# Substitutions in a minibinder against a DUF2480 family protein

Target, a DUF2480 family protein from the Bacteroidota/Chlorobiota group: MIENKVAKSGLITLDLEMFRGKTPVHAFDLKDYLYMELILREKDFREALQNLDWEPYSDSVIAVYCSADAIIAHWAYMLVCSHAQAVGAKVLYGTPEQVKLIIMLQNVRAHDWSQYDGRKVLLKGCSHEELDPSVYATATQLLLPYADRLMYGEACSFVPVYRKPKEKKVRQDAQPAG

Starting binder, 76 residues: SNYEGFSDAELVEKAGEIFADMWENEDKYSPKTMKRILVKLLKKMVPSLAQATAERLAQEILDAFLVQRARERAAQ

The predicted pose of the binder on its target:
């Protein structure tokens, strides 16, 4: 477990860097296979993929994209997927940075946010490398159904974001745990 | 390659030759997509070419190409 539950104060500090994917991401730029930087020739591309050494991609993620301004037919991406499968590689469409963000967001969505029910949660600010805003937005959306309070920043210097409205007591006086 | 000095007619002829040489399985591309490829080719050949001119020449090349292809298939 890499989330920070250090204090007995009831504050959970969560560093969203924990959601970065750990699997290597390899760039696969279709530019290298183009005819005149415009199109893929099916026969040539098929032969190139058949002759490629796929073992370096074993059990990794392939970020497939085209950095040239070319017309890429959908079958080209599908063909890369078929070869990648044989070595246990997963293919995602996009640049390596786009693919790393997709994976990070998948990890965020897969996380069990119900564990923060009734808790005070601090999402740590970025130190040096900024996370994409979508990571913070997505984590916040997933936290709001559960968290009693949500803050951004550091324990001693934070921005309040959300405080759950106080429920009217009927027969129960349970207060969300802090 | 620099084709900046070519007339429209010379450009159509040269781009048409290059375009015809591209195809292995041209049945996989619609005429609309072929035109987009031709516009990109013309702009690579003459980077200063106006978009409207590229589209007009691309259509001319495409029309000739499709006529020739129809003749070749009818002769089979």
């Amino acid at each position: 477990m890499i989330e920070n539950k250090v204090a007995k104060s009831g504050l959970i500090t969560l560093d969203l860097e924990m959601f970065r994917g750990k699997t290597p991401v390899h760039a696969f730029d279709l530019k290298d296979y183009l005819y005149m930087e415009l199109i893929l020739r099916e026969k040539d591309f098929r032969e190139a993929l058949q002759n490629l050494d796929w073992e370096p991609y074993s059990d990794s993620v392939i970020a497939v994209y085209c950095s040239a301004d070319a017309i890429i037919a959908h079958w080209a991406y599908m063909l890369v997927c078929s070869h990648a499968q044989a070595v246990g590689a997963k293919v995602l469409y996009g640049t390596p940075e786009q693919v790393k963000l997709i994976i990070m967001l998948q990890n965020v969505r897969a996380h069990d946010w119900s564990q923060y029910d009734g808790r005070k949660v601090l999402l740590k600010g970025c130190s040096h490398e900024e996370l994409d805003p979508s990571v913070y937005a997505t984590a916040t959306q997933l936290l709001l159904p559960y968290a009693d309070r949500l803050m951004y920043g550091e324990a001693c210097s934070f921005v309040p974001v959300y405080r759950k409205p106080k429920e009217k007591k009927v027969r129960q006086d349970a207060q969300p745990a802090g | 390659s620099n084709y900046e000095g070519f007339s429209d007619a010379e450009l159509v002829e040269k781009a048409g030759e290059i375009f015809a040489d591209m195809w292995e399985n041209e049945d996989k591309y619609s005429p609309k997509t072929m035109k987009r490829i031709l516009v990109k080719l013309l702009k690579k050949m003459v980077p200063s070419l106006a978009q409207a001119t590229a589209e007009r020449l691309a259509q001319e090349i495409l029309d000739a190409f499709l006529v020739q292809r129809a003749r070749e298939r009818a002769a089979q």

The site consists mainly of two target loop segments, Y35–R41 and D69–A73, which mix hydrophobic and charged side chains. Helical target residues E42, K43 and W75 complete it. The binder engages the site through helix 1, helix 2 and their connecting loop.

All structures and changes in binding are computed, and none has been checked by experiment. Each mutant is compared with its parent, the best design so far. Residues belong to the binder unless assigned to the target.

## The two helices and their connecting loop

The mutant bearing M22W and I37Q is predicted to fall far below the parent. M22 in helix 1 lies against target Y35 and I39, while I37 in helix 2 meets target I39 and I71. The mutant cannot be placed reliably on the target. Added bulk at 22 or polarity at 37 could disrupt this hydrophobic patch.

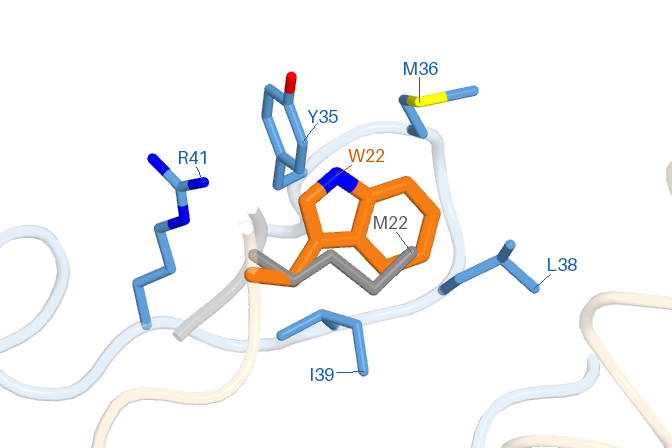
M22W beside target Y35, M36, L38, I39 and R41, with the old side chain gray, the new one orange and target residues blue. Each close-up shows one of several predicted models, with close polar atoms joined by dashes; the text follows the consensus of the predictions, so the two can differ.

For K44W, modelling gives severely impaired binding. K44 in helix 2 forms a salt bridge with target E37 and rests on target L38, whereas the mutant has no dependable bound structure. A rigid, neutral indole probably fits poorly where a flexible, charged chain lay.

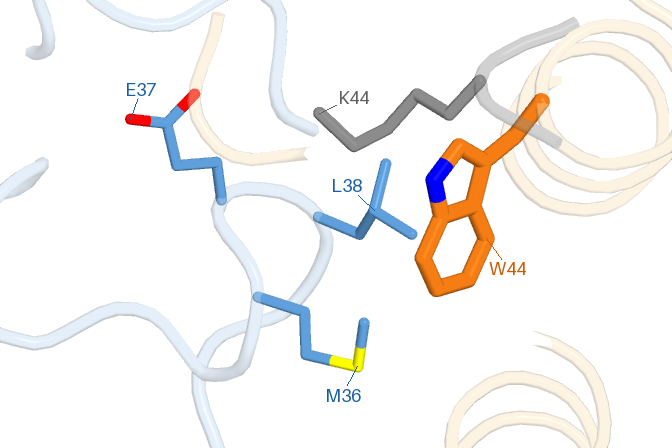
K44W beside target M36, E37 and L38.

With K28H and A74E, predicted target engagement is comparable to the parent's. The connecting loop loses salt bridges from K28 to target E42 and from E24 to target R41, while position 74 in helix 3 makes no lasting contact in either form. Neither bridge appears essential, and the parent is retained.

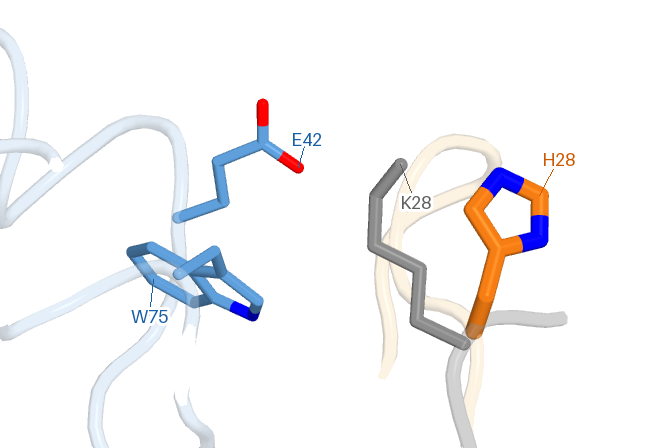
K28H beside target E42 and W75.

L41F reduces predicted binding. L41 in helix 2 sits against target L38, and the mutant's placement is uncertain. Both side chains are hydrophobic, so the ring's size or shape is the likely difficulty.

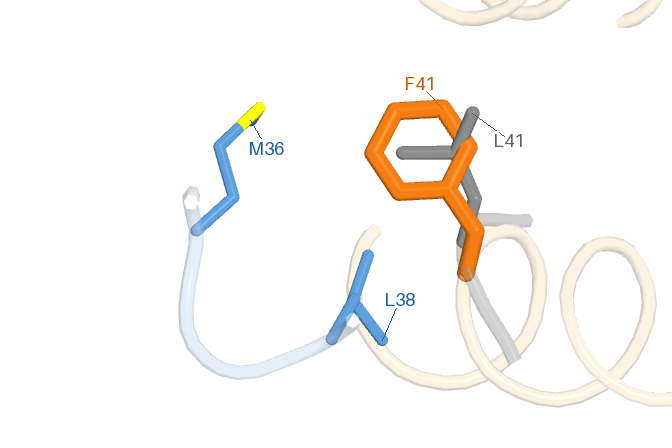
L41F beside target M36 and L38.

The computed effect of W23M is favorable. W23 in helix 1 has no stable target contact, and M23 only grazes target I39. Nearby, E26 now lies against target R41 and hydrogen-bonds to the backbone of target E42. E24 loses its bridge to target R41 but also escapes the like charge of target D44. The smaller side chain may act indirectly, by letting the loop settle differently. This mutant becomes the parent.

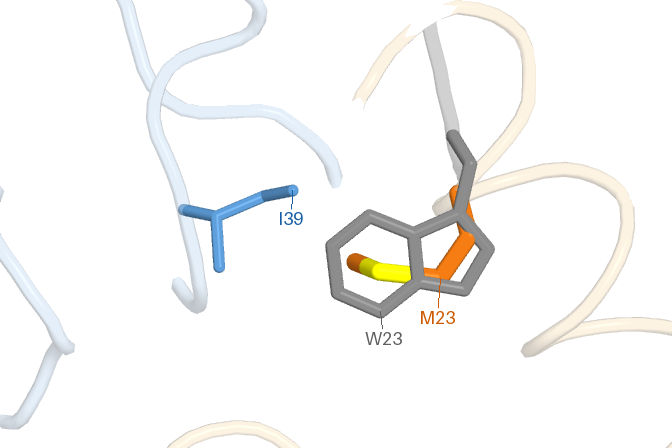
W23M beside target I39.

The binder carrying M22Q and K28N is predicted to underperform the new parent by a wide margin. M22 contacts target Y35, L38 and I39, and K28 pairs with target E42; no reliable complex emerges for the mutant. Because loss of that salt bridge is tolerated with K28H, a polar amide in the hydrophobic patch is the likelier cause, although it is not tested alone.

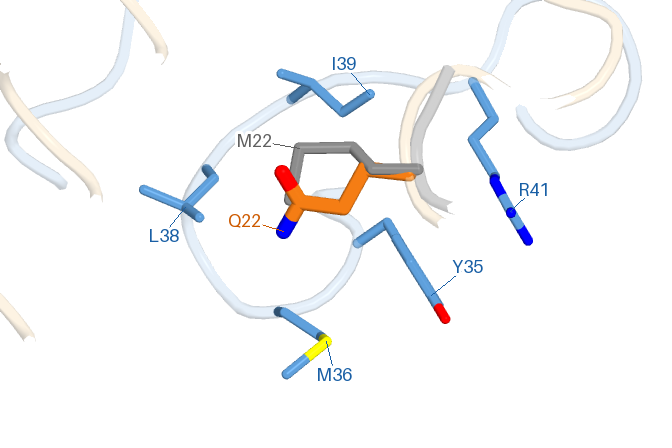
M22Q beside target Y35, M36, L38, I39 and R41.

Modelling of K40Q indicates impaired binding. K40 in helix 2 runs along target L38, D69 and I71 and forms a salt bridge with that aspartate. Glutamine keeps only the contact with target I71. New hydrogen bonds from E24 to target R41 and from Y29 to the target L40 backbone apparently cannot offset the lost charge and packing.

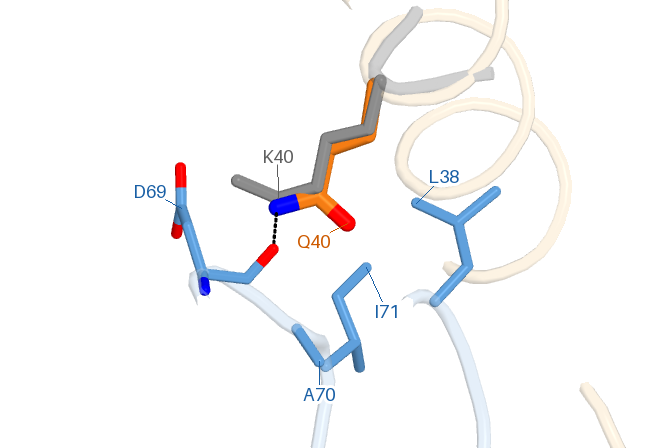
K40Q beside target L38, D69, A70 and I71.

E24H leaves predicted engagement close to the parent's and is not kept. E24 only brushes target R41, and histidine makes no persistent contact, so there seems little to lose. Y29 gains a hydrogen bond to the target L40 backbone without evident benefit.

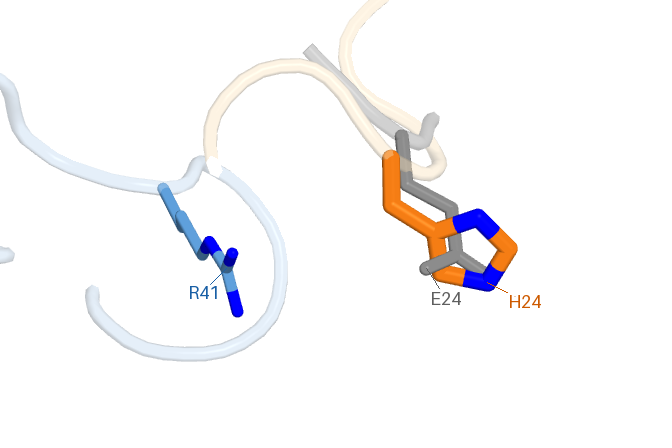
E24H beside target R41.

## Helix 1 and the adjoining loop

Together, I18M and K28A greatly improve predicted binding. M18 in helix 1 contacts target M36, as isoleucine does. A28 gives up the salt bridge with target E42, instead nestling against target E42 and W75 and making a backbone hydrogen bond to the latter. M22 and E24 gain backbone hydrogen bonds to target R41, and Y29 reaches target I39, while K44 loses its bridge to target E37. A small residue at 28 plausibly lets the loop approach more closely, but the contributions of the two substitutions cannot be separated. Both pass into the new parent.

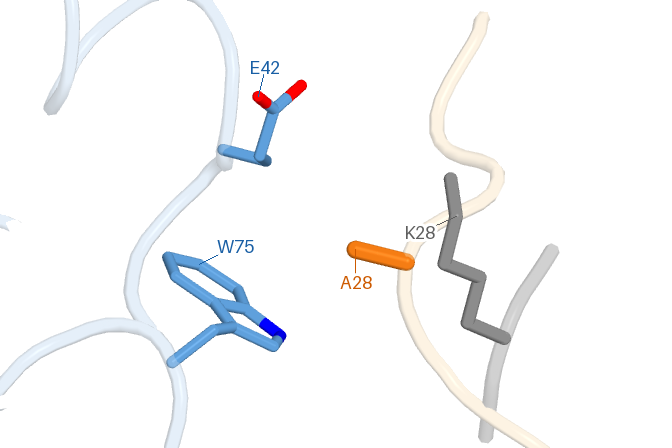
K28A beside target E42 and W75.

The modelled effect of D21N with A28F is detrimental. In helix 1, N21 exchanges aspartate's hydrogen bond and packing with target Y35 for a backbone hydrogen bond to target R41. F28 still touches target E42 and W75 but lacks the backbone hydrogen bond. Y29 loses contact with target L40 and W75, and M22 its bond to target R41. The phenyl ring may hold the loop away, though D21N could also contribute.

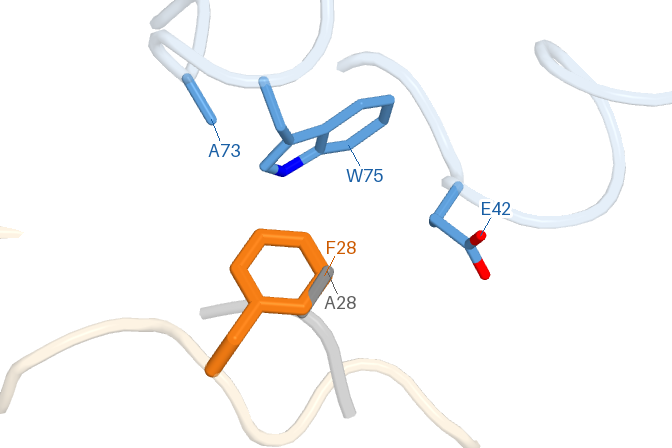
A28F beside target E42, A73 and W75.

The mutant bearing N25G and A28F is expected to bind far less well than the parent. Glycine removes N25's marginal contacts with target R41 and K43, and F28 retains only packing against target W75. The same M22 and Y29 interactions disappear again, which suggests a role for the shared phenylalanine. Glycine may additionally loosen the loop.

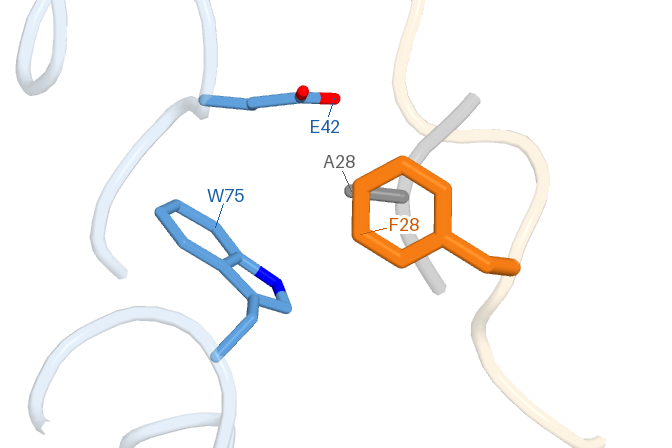
A28F beside target E42 and W75.

## Positions outside the contact surface

For R73E, the prediction is sharply impaired binding. Neither residue at this helix 3 position contacts the target steadily, although A28 loses its backbone hydrogen bond to target W75. Direct contacts do not explain the result; the charge reversal might disturb the binder's own structure or electrostatics.

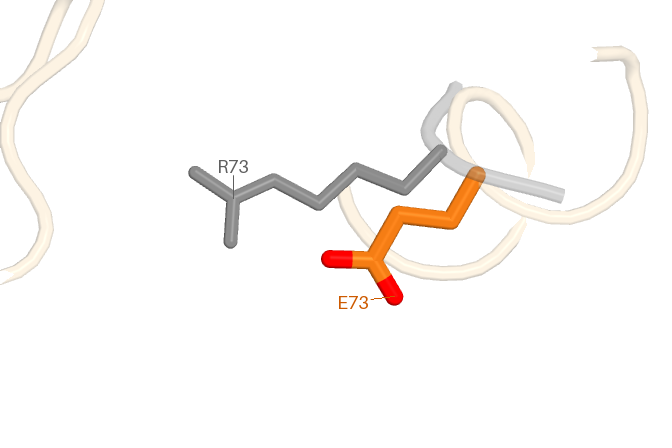
R73E, with no target residue close enough to draw.

Computed engagement with E4D is comparable to the parent's, and the substitution is not adopted. This loop position keeps its charge and has no lasting target contact before or after.

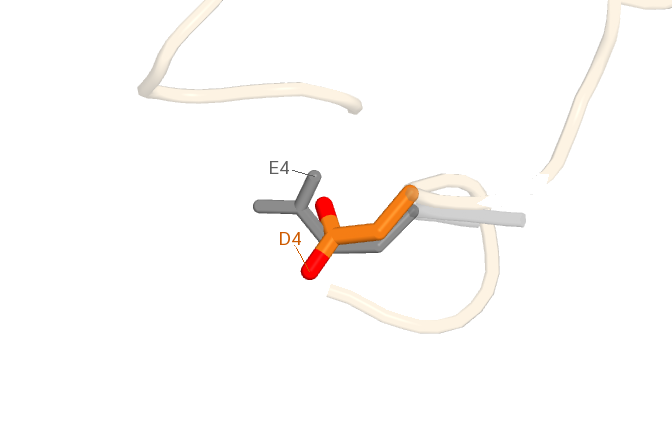
E4D, with no target residue close enough to draw.

## Contacts with target Y35, R41 and I71

Combining E24D and R36V strongly reduces predicted binding. D24 preserves the backbone hydrogen bond to target R41, and V36 in helix 2 still meets target I71. However, A28 loses its packing with target E42 and its hydrogen bond to target W75, Y29 leaves that tryptophan, and E26 approaches the like-charged target E42. The loop appears to shift, and either substitution could be responsible.

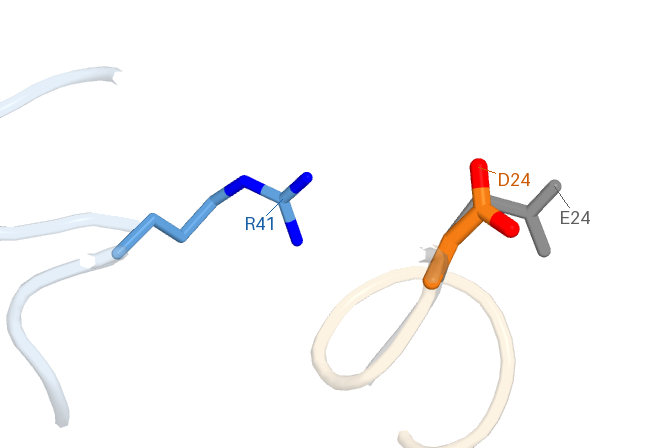
E24D beside target R41.

The predicted effect of D21E is neutral, so the parent stands. Glutamate maintains both the hydrogen bond and the packing with target Y35, suggesting that either length of acidic side chain fits.

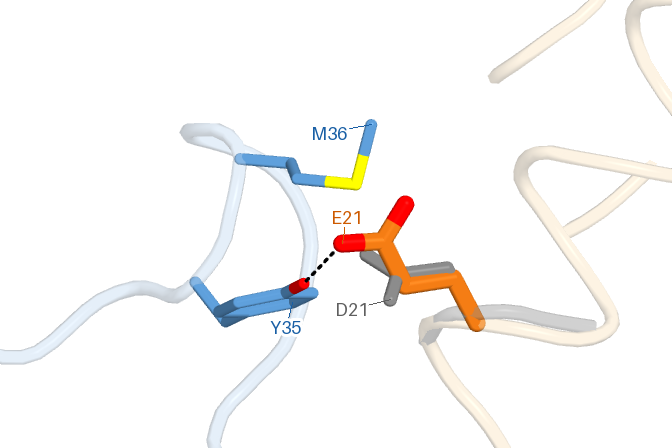
D21E beside target Y35 and M36.

## The interface as a whole

The best design carries I18M, W23M and K28A. Its interface is modelled with confidence, and it is predicted to bind far better than the starting binder.

Its sequence is: SNYEGFSDAELVEKAGEMFADMMENEDAYSPKTMKRILVKLLKKMVPSLAQATAERLAQEILDAFLVQRARERAAQ

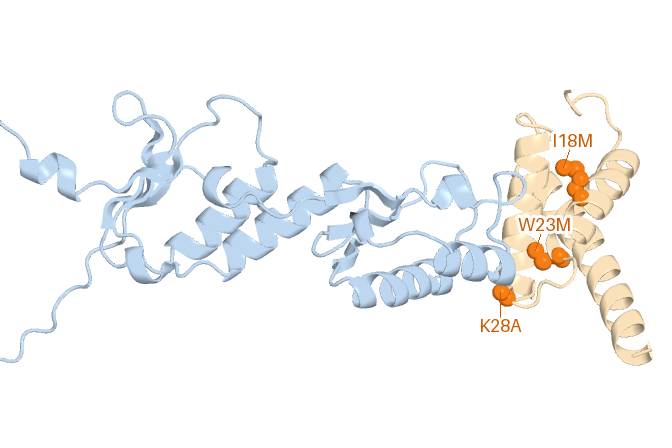
The final complex, with the target pale blue, the binder pale orange and side chains that differ from the start as orange spheres.

The predictions favor aliphatic and methionine side chains over target M36, L38, I39 and I71, supplied by M18, M22, I37 and L41. Around them, they favor an acid at 21 for target Y35 and lysine at 40 for target D69. Lysine is also preferred to tryptophan at 44, yet its salt bridge to target E37 seems dispensable: it is absent from the best design and returns in several poorer mutants.

The connecting loop fares best when it lies closely along target L40–E42 and W75, held by backbone hydrogen bonds and by packing from E26, A28 and Y29. This arrangement accompanies methionine at 23 and alanine at 28, the latter introduced together with M18. The predictions argue against aromatic residues at 41 and 44, glutamine at 40 and charge reversal at 73. On the less certain evidence of paired substitutions, they also disfavor bulky or polar residues at 22, glutamine at 37, phenylalanine at 28, glycine at 25, and E24D with R36V.